# Designing a nanobody against an AsnC/Lrp ligand-binding domain

Target, a transcription regulator AsnC/Lrp ligand binding domain-containing protein: MAQAYVLLKVTPGYERNIVKELKDLPEVEDINELYGEWDIITKASVERIEDLDALLSEKMRKIEGVTLTSTMIVAEYKY

Starting nanobody binder, numbered sequentially along its chain: QVQLQESGGGLVQAGGSLRLSCAASGSISGLSRIDWDRQAPGKQRELVATIISSGTTTYADSVKGRFTISRDNAKNTVYLQMNSLKPEDTAVYYCNADEELAPYEYKQYWGQGTQVTVSS

Structure prediction before any mutation:
Amino acid sequence: MAQAYVLLKVTPGYERNIVKELKDLPEVEDINELYGEWDIITKASVERIEDLDALLSEKMRKIEGVTLTSTMIVAEYKY
Amino acid sequence: QVQLQESGGGLVQAGGSLRLSCAASGSISGLSRIDWDRQAPGKQRELVATIISSGTTTYADSVKGRFTISRDNAKNTVYLQMNSLKPEDTAVYYCNADEELAPYEYKQYWGQGTQVTVSS
Repeated sequence: MAQAYVLLKVTPGYERNIVKELKDLPEVEDINELYGEWDIITKASVERIEDLDALLSEKMRKIEGVTLTSTMIVAEYKY
Repeated sequence: QVQLQESGGGLVQAGGSLRLSCAASGSISGLSRIDWDRQAPGKQRELVATIISSGTTTYADSVKGRFTISRDNAKNTVYLQMNSLKPEDTAVYYCNADEELAPYEYKQYWGQGTQVTVSS
């Protein structure tokens, strides 16, 4: 199990469609629109880290209107 | 910054060939992934072909054996060679690309499309 947060910048006007397409992805757990430099943050979970690359490159970055993504993989160790 | 512009579309008879070009305004050697997609009237956009930085190519089942994606880094251009065209290949064809700016940080580039029409 691997988890990641993905920040997205989007072309203005595409926000609703991008959120809808993200919600249709079974790996996506949460979606929030943001104020500031980034437009959307989403949380995704995959069984294996290799599946994360496919999700990002084949699905998330392929949504029309997505212009920049930054991915932060959740650290697995605890304090 | 990279901007993408498709060209080479047009009207062609079934069984014919076309070569689409996706010209980039900057170097394509740094792009991690370049795709050709298509969208037919009333249908969802579908992935047609991919080339990644290693040179590995993949294709949709509907075009395997007929279409070939290639790149020419010196000309900053990606091509889609389309042979044995069928009326069902009629669509607007788009190129799009990923650029890896940093580990886990990608910029996406989108073309505006070129029309391909295949008549019987």

Every structure and change in binding here is predicted, not measured.

## CDR3 and the target's helix

Round 1. How do the binder substitutions R to K at position 33, D to E at 98 and Y to P at 104 alter target recognition?

Result: Predicted recognition is unchanged, so the starting design remains the parent sequence, the best so far. In CDR3, E98 preserves the salt bridge to target R61, while P104 gives up tyrosine's backbone hydrogen bond to target T71 and its contact with I73. K33, in CDR1, only grazes the target.

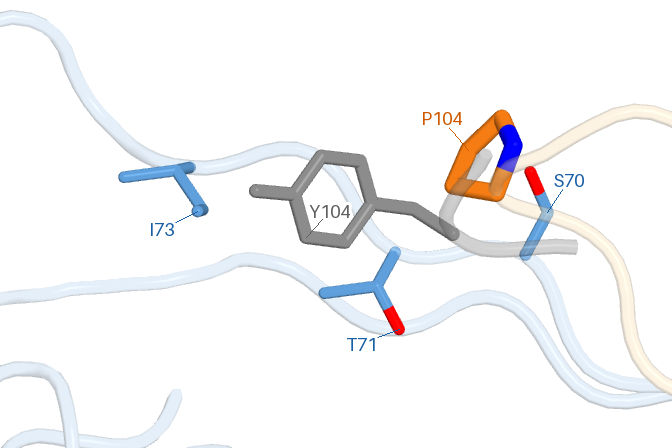
Y to P at position 104 near target S70, T71 and I73, with the old side chain gray, the new one orange and target residues blue. Only one of the repeated predictions is pictured each time, with dashes for its possible hydrogen bonds; the discussion ignores those that don't recur across predictions.

Round 2. Is a variant with D to Y at position 98 and Y to F at 106 worth synthesizing for tighter binding?

Result: No, it is predicted to bind far worse. Y98 hydrogen-bonds to the backbone of target S57 but cannot form the salt bridge with R61. F106 retains tyrosine's contacts with target R61 and T69. The lost charge pair is a plausible cause, though neither substitution is isolated.

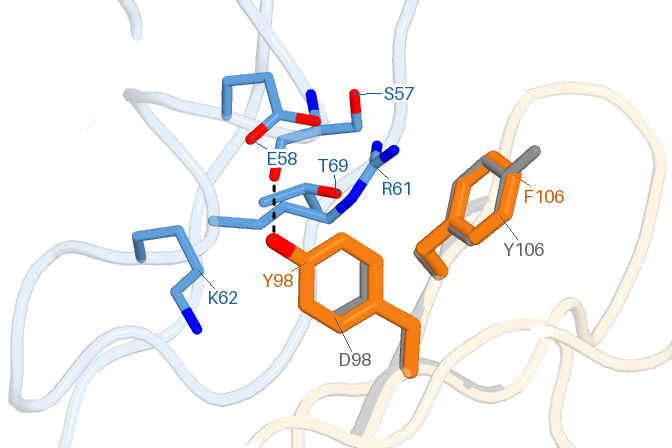
Y to F at position 106 and D to Y at 98, with target S57, R61, K62 and T69.

Round 3. Does D to E at position 98, alone, outperform the parent sequence?

Result: Yes, it is predicted to bind better and becomes the parent sequence. Both acids pair with R61 on the target's helix, so the contacts do not explain the gain; glutamate's extra reach may allow a better geometry. The other substitutions in round 1 may have masked this benefit.

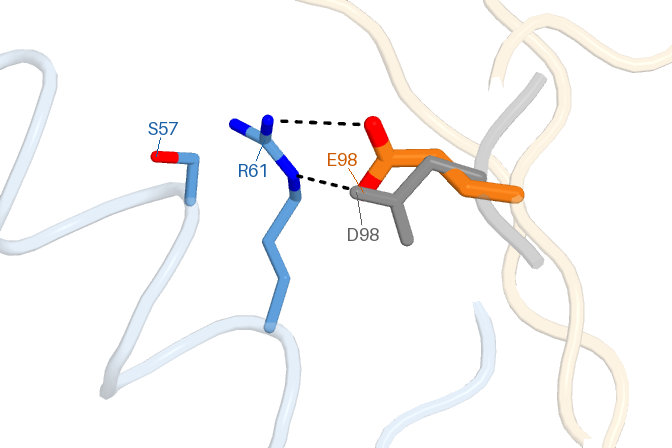
D to E at position 98, with target S57 and R61.

Round 4. How would you characterise the outcome of Y to S at position 106 with Q to H at 108?

Result: Predicted binding is severely impaired. Both positions keep their backbone hydrogen bonds to the target's strand, at T69 and T67. S106 even adds a hydrogen bond to target R61, and H108 one to T69. These may be poor compensation for losing the tyrosine ring against R61, but either substitution could be responsible.

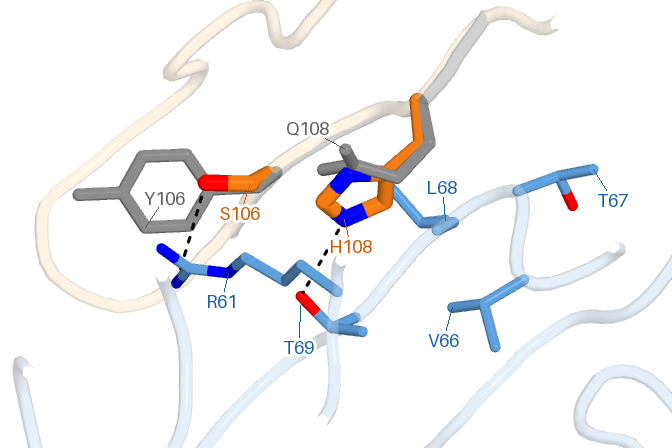
Q to H at position 108 and Y to S at 106, with target R61 and V66 through T69.

Round 5. True or false: would N to G at position 96, E to Q at 98 and E to P at 105 together outperform the parent sequence?

Result: False, the variant is predicted to bind far worse, and no reliable complex emerges. Glycine removes the side chain that hydrogen-bonds to target K62, glutamine removes the charge facing R61, and proline constrains the backbone beside the target's strand. Any of these could contribute.

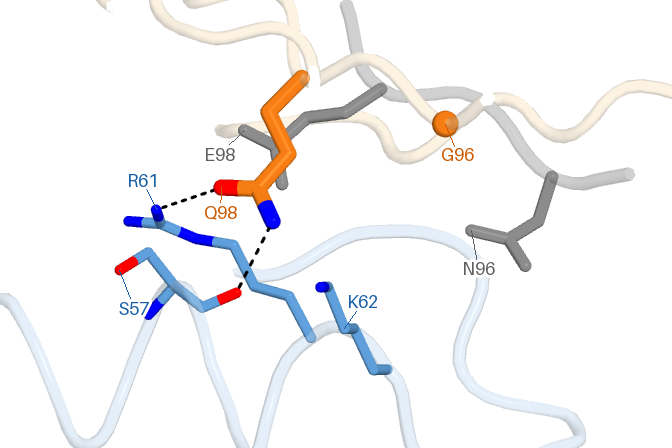
E to Q at position 98 and N to G at 96, with target S57, R61 and K62.

Round 6. How does E to R at position 98 alter recognition?

Result: Predicted recognition worsens sharply, and the binder's placement becomes uncertain. The substitution puts a positive charge where glutamate pairs with target R61. Repulsion is the likely explanation, consistent with the poor showing of the other variants lacking an acid here.

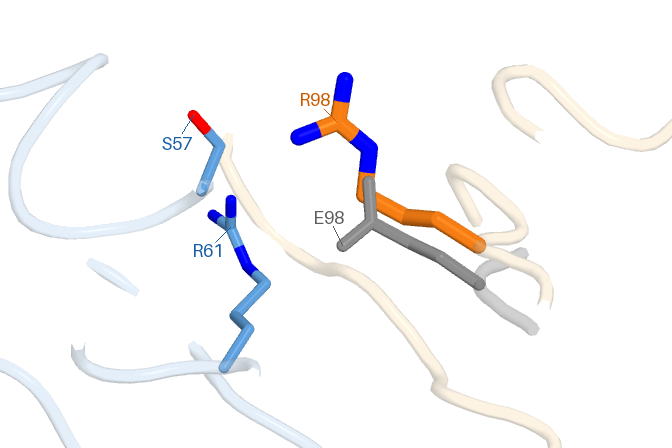
E to R at position 98, with target S57 and R61.

## Along the target's strand

Round 7. Is Y to A at position 104 worth synthesizing?

Result: Probably not; predicted binding looks unchanged. Alanine loses the contact with target I73 but still touches T71 and keeps the backbone hydrogen bond to it. Backbone pairing needs no large side chain, and this ring appears dispensable.

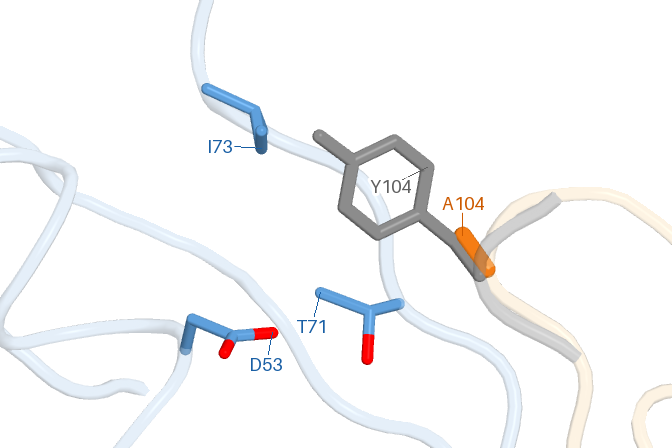
Y to A at position 104, with target D53, T71 and I73.

Round 8. Does combining N to Y at position 96, E to P at 105 and Y to R at 106 outperform the parent sequence?

Result: No, it falls far short in the prediction, with no dependable binding arrangement. A bulky ring replaces the asparagine beside target K62, proline restricts the CDR3 backbone, and arginine replaces the ring lying against target R61. Crowding, strain and repulsion are all possible and cannot be separated.

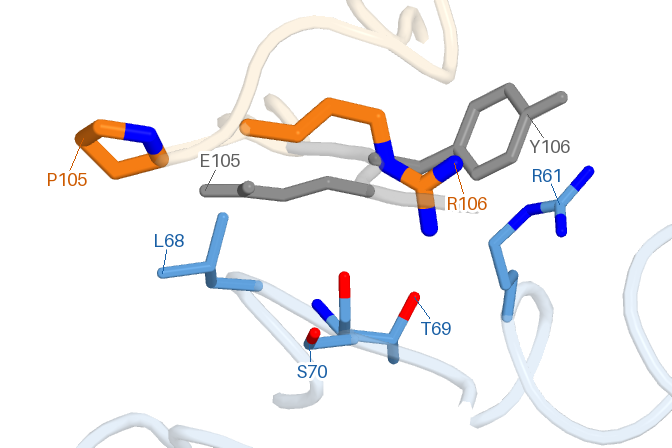
Y to R at position 106 and E to P at 105, laid onto the parent sequence's pose, with target R61, L68, T69 and S70.

Round 9. What is the binding outcome of R to L at position 33, Y to W at 104 and E to I at 105?

Result: Predicted binding is essentially unchanged. W104 extends to target L56, I105 rests against target S70, and L33 only brushes K62. Meanwhile, binder D37 and N96 lose their polar bonds to K62, so gains and losses may cancel.

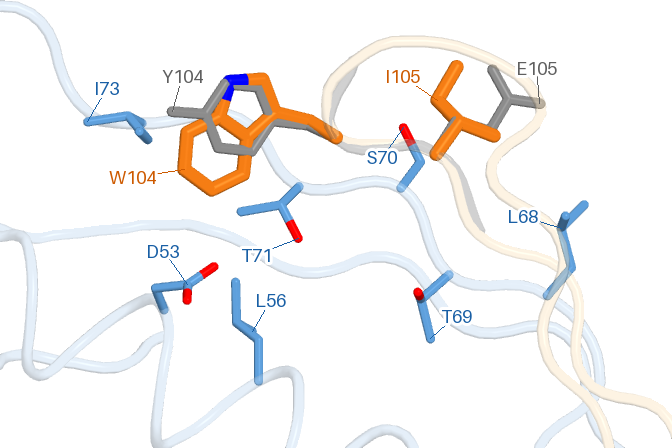
Y to W at position 104 and E to I at 105, with target L56, S70, T71 and I73.

Round 10. True or false: would L to K at position 101, Y to I at 104 and Y to I at 106 beat the parent sequence?

Result: False, much weaker binding is predicted, and the complex cannot be modelled with confidence. The original L101 only skims target L68, and position 104 tolerates losing its ring. That casts suspicion on removing Y106 from beside target R61, without proving it responsible.

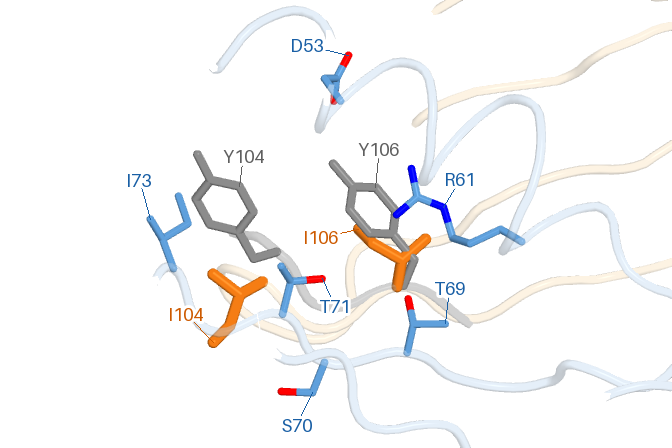
Y to I at positions 104 and 106, with target R61, T69, T71 and I73.

## CDR1 and CDR3 around the helix and strand

Round 11. How do G to I at position 30 and E to L at 105 alter recognition?

Result: Predicted recognition improves, and both substitutions enter the parent sequence. Where glutamate only grazes the strand, L105 settles against target L68 and S70, and a nonpolar side chain plausibly suits that leucine neighbour. Position 30, in CDR1, makes no lasting target contact before or after, but an indirect contribution remains possible.

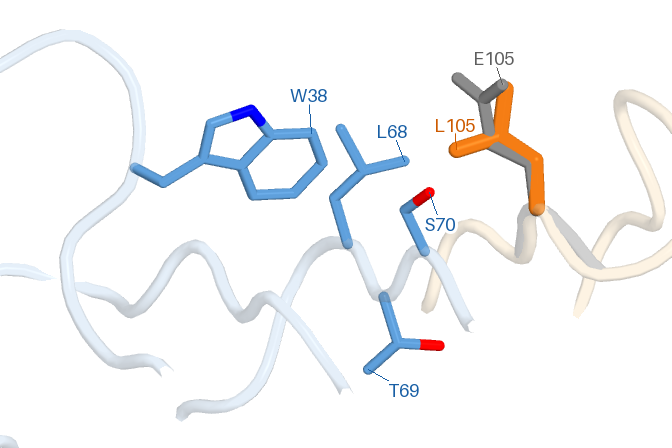
E to L at position 105, with target W38, L68, T69 and S70.

Round 12. Is R to W at position 33 worth synthesizing?

Result: No, it is expected to bind far worse. Tryptophan removes a positive charge close to target K62 but finds no stable contact, and binder D37 loses its salt bridge to K62. That bridge also disappears in round 9 without a net penalty, so it is an incomplete explanation. The large ring may disturb its surroundings in ways leucine and lysine do not.

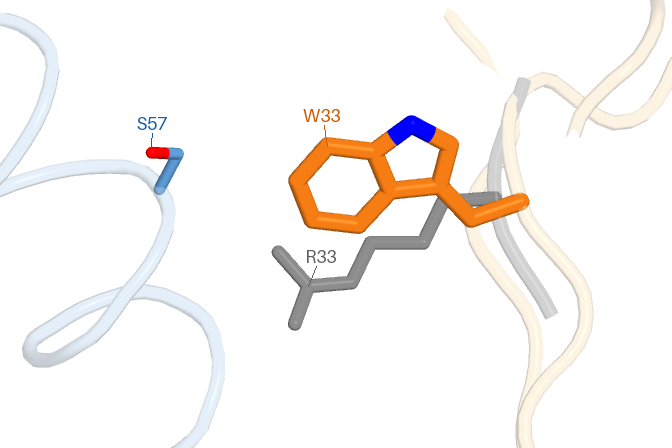
R to W at position 33, with target S57.

Round 13. Does Y to P at position 104 with Y to W at 106 outperform the parent sequence?

Result: No, it is predicted to underperform by a wide margin. Backbone pairing with target T71 and T69 survives, and W106 still lies against R61. However, P104 loses target I73, and binder L105 trades target L68 for W38. Since P104 also appears in the tie of round 1, a poor fit of tryptophan is the likelier explanation.

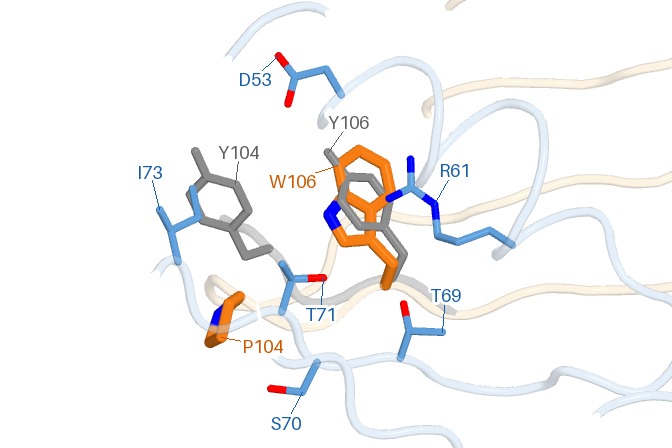
Y to P at position 104 and Y to W at 106, with target R61, T69, T71 and I73.

Round 14. How would you characterise the outcome of R to K at position 33, E to M at 98 and Y to A at 106?

Result: Predicted binding is impaired. M98 and A106 both touch target R61, but the salt bridge and the aromatic ring are gone. New hydrogen bonds, from K33 to the backbone of target S57 and from Y104 to target D53, apparently do not make up the difference.

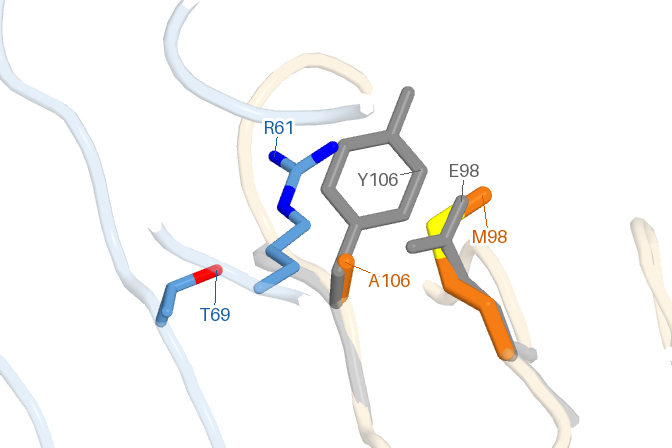
Y to A at position 106 and E to M at 98, with target R61 and T69.

Round 15. True or false: would L to F at position 31, E to R at 100 and Q to L at 108 outperform the parent sequence?

Result: True, binding is predicted to improve, and all three substitutions join the parent sequence. L108 keeps glutamine's contacts with target R61, V66 and T67, including the backbone hydrogen bond to T67. Leucine may better suit V66 and the hydrocarbon stem of R61. Positions 31 and 100 have no persistent target contact either way, so the contacts cannot assign the credit.

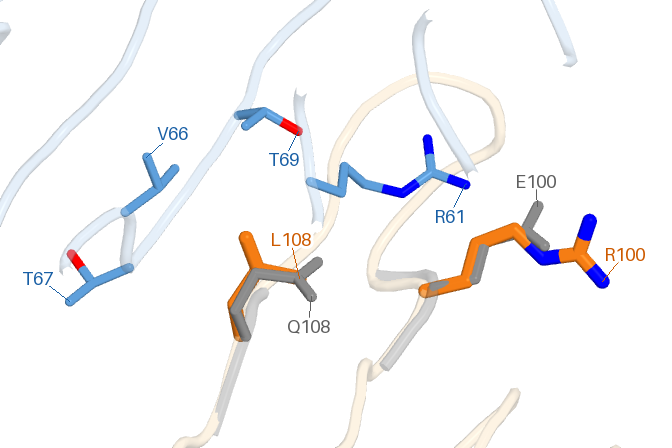
Q to L at position 108 and E to R at 100, with target R61, V66, T67 and T69.

Round 16. How do R to K at position 33 and L to I at 105 alter recognition?

Result: Predicted recognition stays about the same, so neither is kept. K33 loses arginine's hydrogen bond to the backbone of target S57, along with its unfavorable closeness to K62. I105 holds on to target S70 but not L68, suggesting that the L68 contact is not essential.

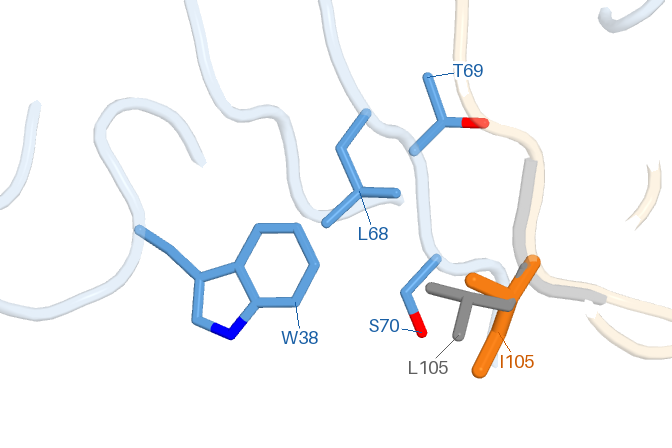
L to I at position 105, with target W38, L68, T69 and S70.

Round 17. Is L to T at position 105 with L to R at 108 worth synthesizing?

Result: No, it is predicted to bind far worse. T105 hydrogen-bonds to target S70 but loses L68. R108 hydrogen-bonds to the backbone of target R61, yet gives up leucine's snug fit against R61, V66 and T67 and brings a positive charge near K62. Lost nonpolar contact and repulsion probably outweigh the new bonds.

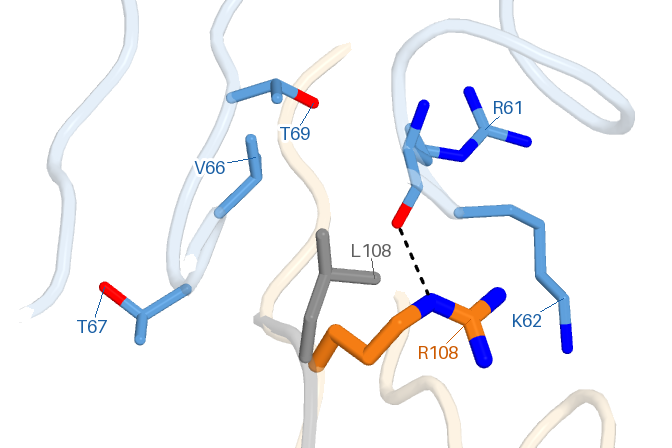
L to R at position 108, with target R61, K62, V66, T67 and T69.

## What this target wants from a binder

The best design comes from round 15 and is predicted to bind far better than the start, with a confidently modelled interface. It carries G to I at position 30, L to F at 31, D to E at 98, E to R at 100, E to L at 105 and Q to L at 108.

Final sequence: QVQLQESGGGLVQAGGSLRLSCAASGSISIFSRIDWDRQAPGKQRELVATIISSGTTTYADSVKGRFTISRDNAKNTVYLQMNSLKPEDTAVYYCNAEERLAPYLYKLYWGQGTQVTVSS

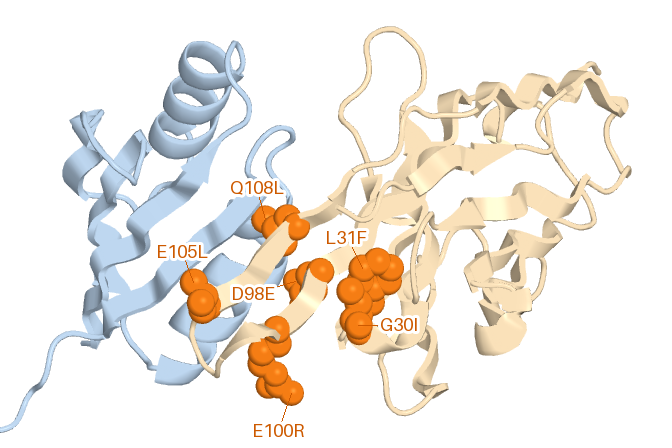
The final complex, with the target pale blue, the binder pale orange and side chains that differ from the start as orange spheres.

The predictions favor acids facing the target's positively charged helix. Binder position 98 prefers glutamate opposite R61, while binder D35, D37 and N96 engage K62. In the framework, R45 pairs with target E64 and W110 lies against the target from K62 to E64, though neither is varied here.

Along the strand, the predictions favor backbone pairing of binder positions 104, 106 and 108 with target T71, T69 and T67. Position 104 tolerates a small or large side chain. Tyrosine is the safest choice at 106, since every variant replacing it fares worse, although always alongside other substitutions. Nonpolar side chains look suitable at 105 (leucine or isoleucine) and 108 (leucine), but their benefits are not isolated.

The clearest things to avoid, by these predictions, are arginine at 98 and tryptophan at 33. Combined substitutions also warn against an uncharged residue at 98, replacing N96, proline at 105, and arginine at 106 or 108 beside the target's R61 and K62.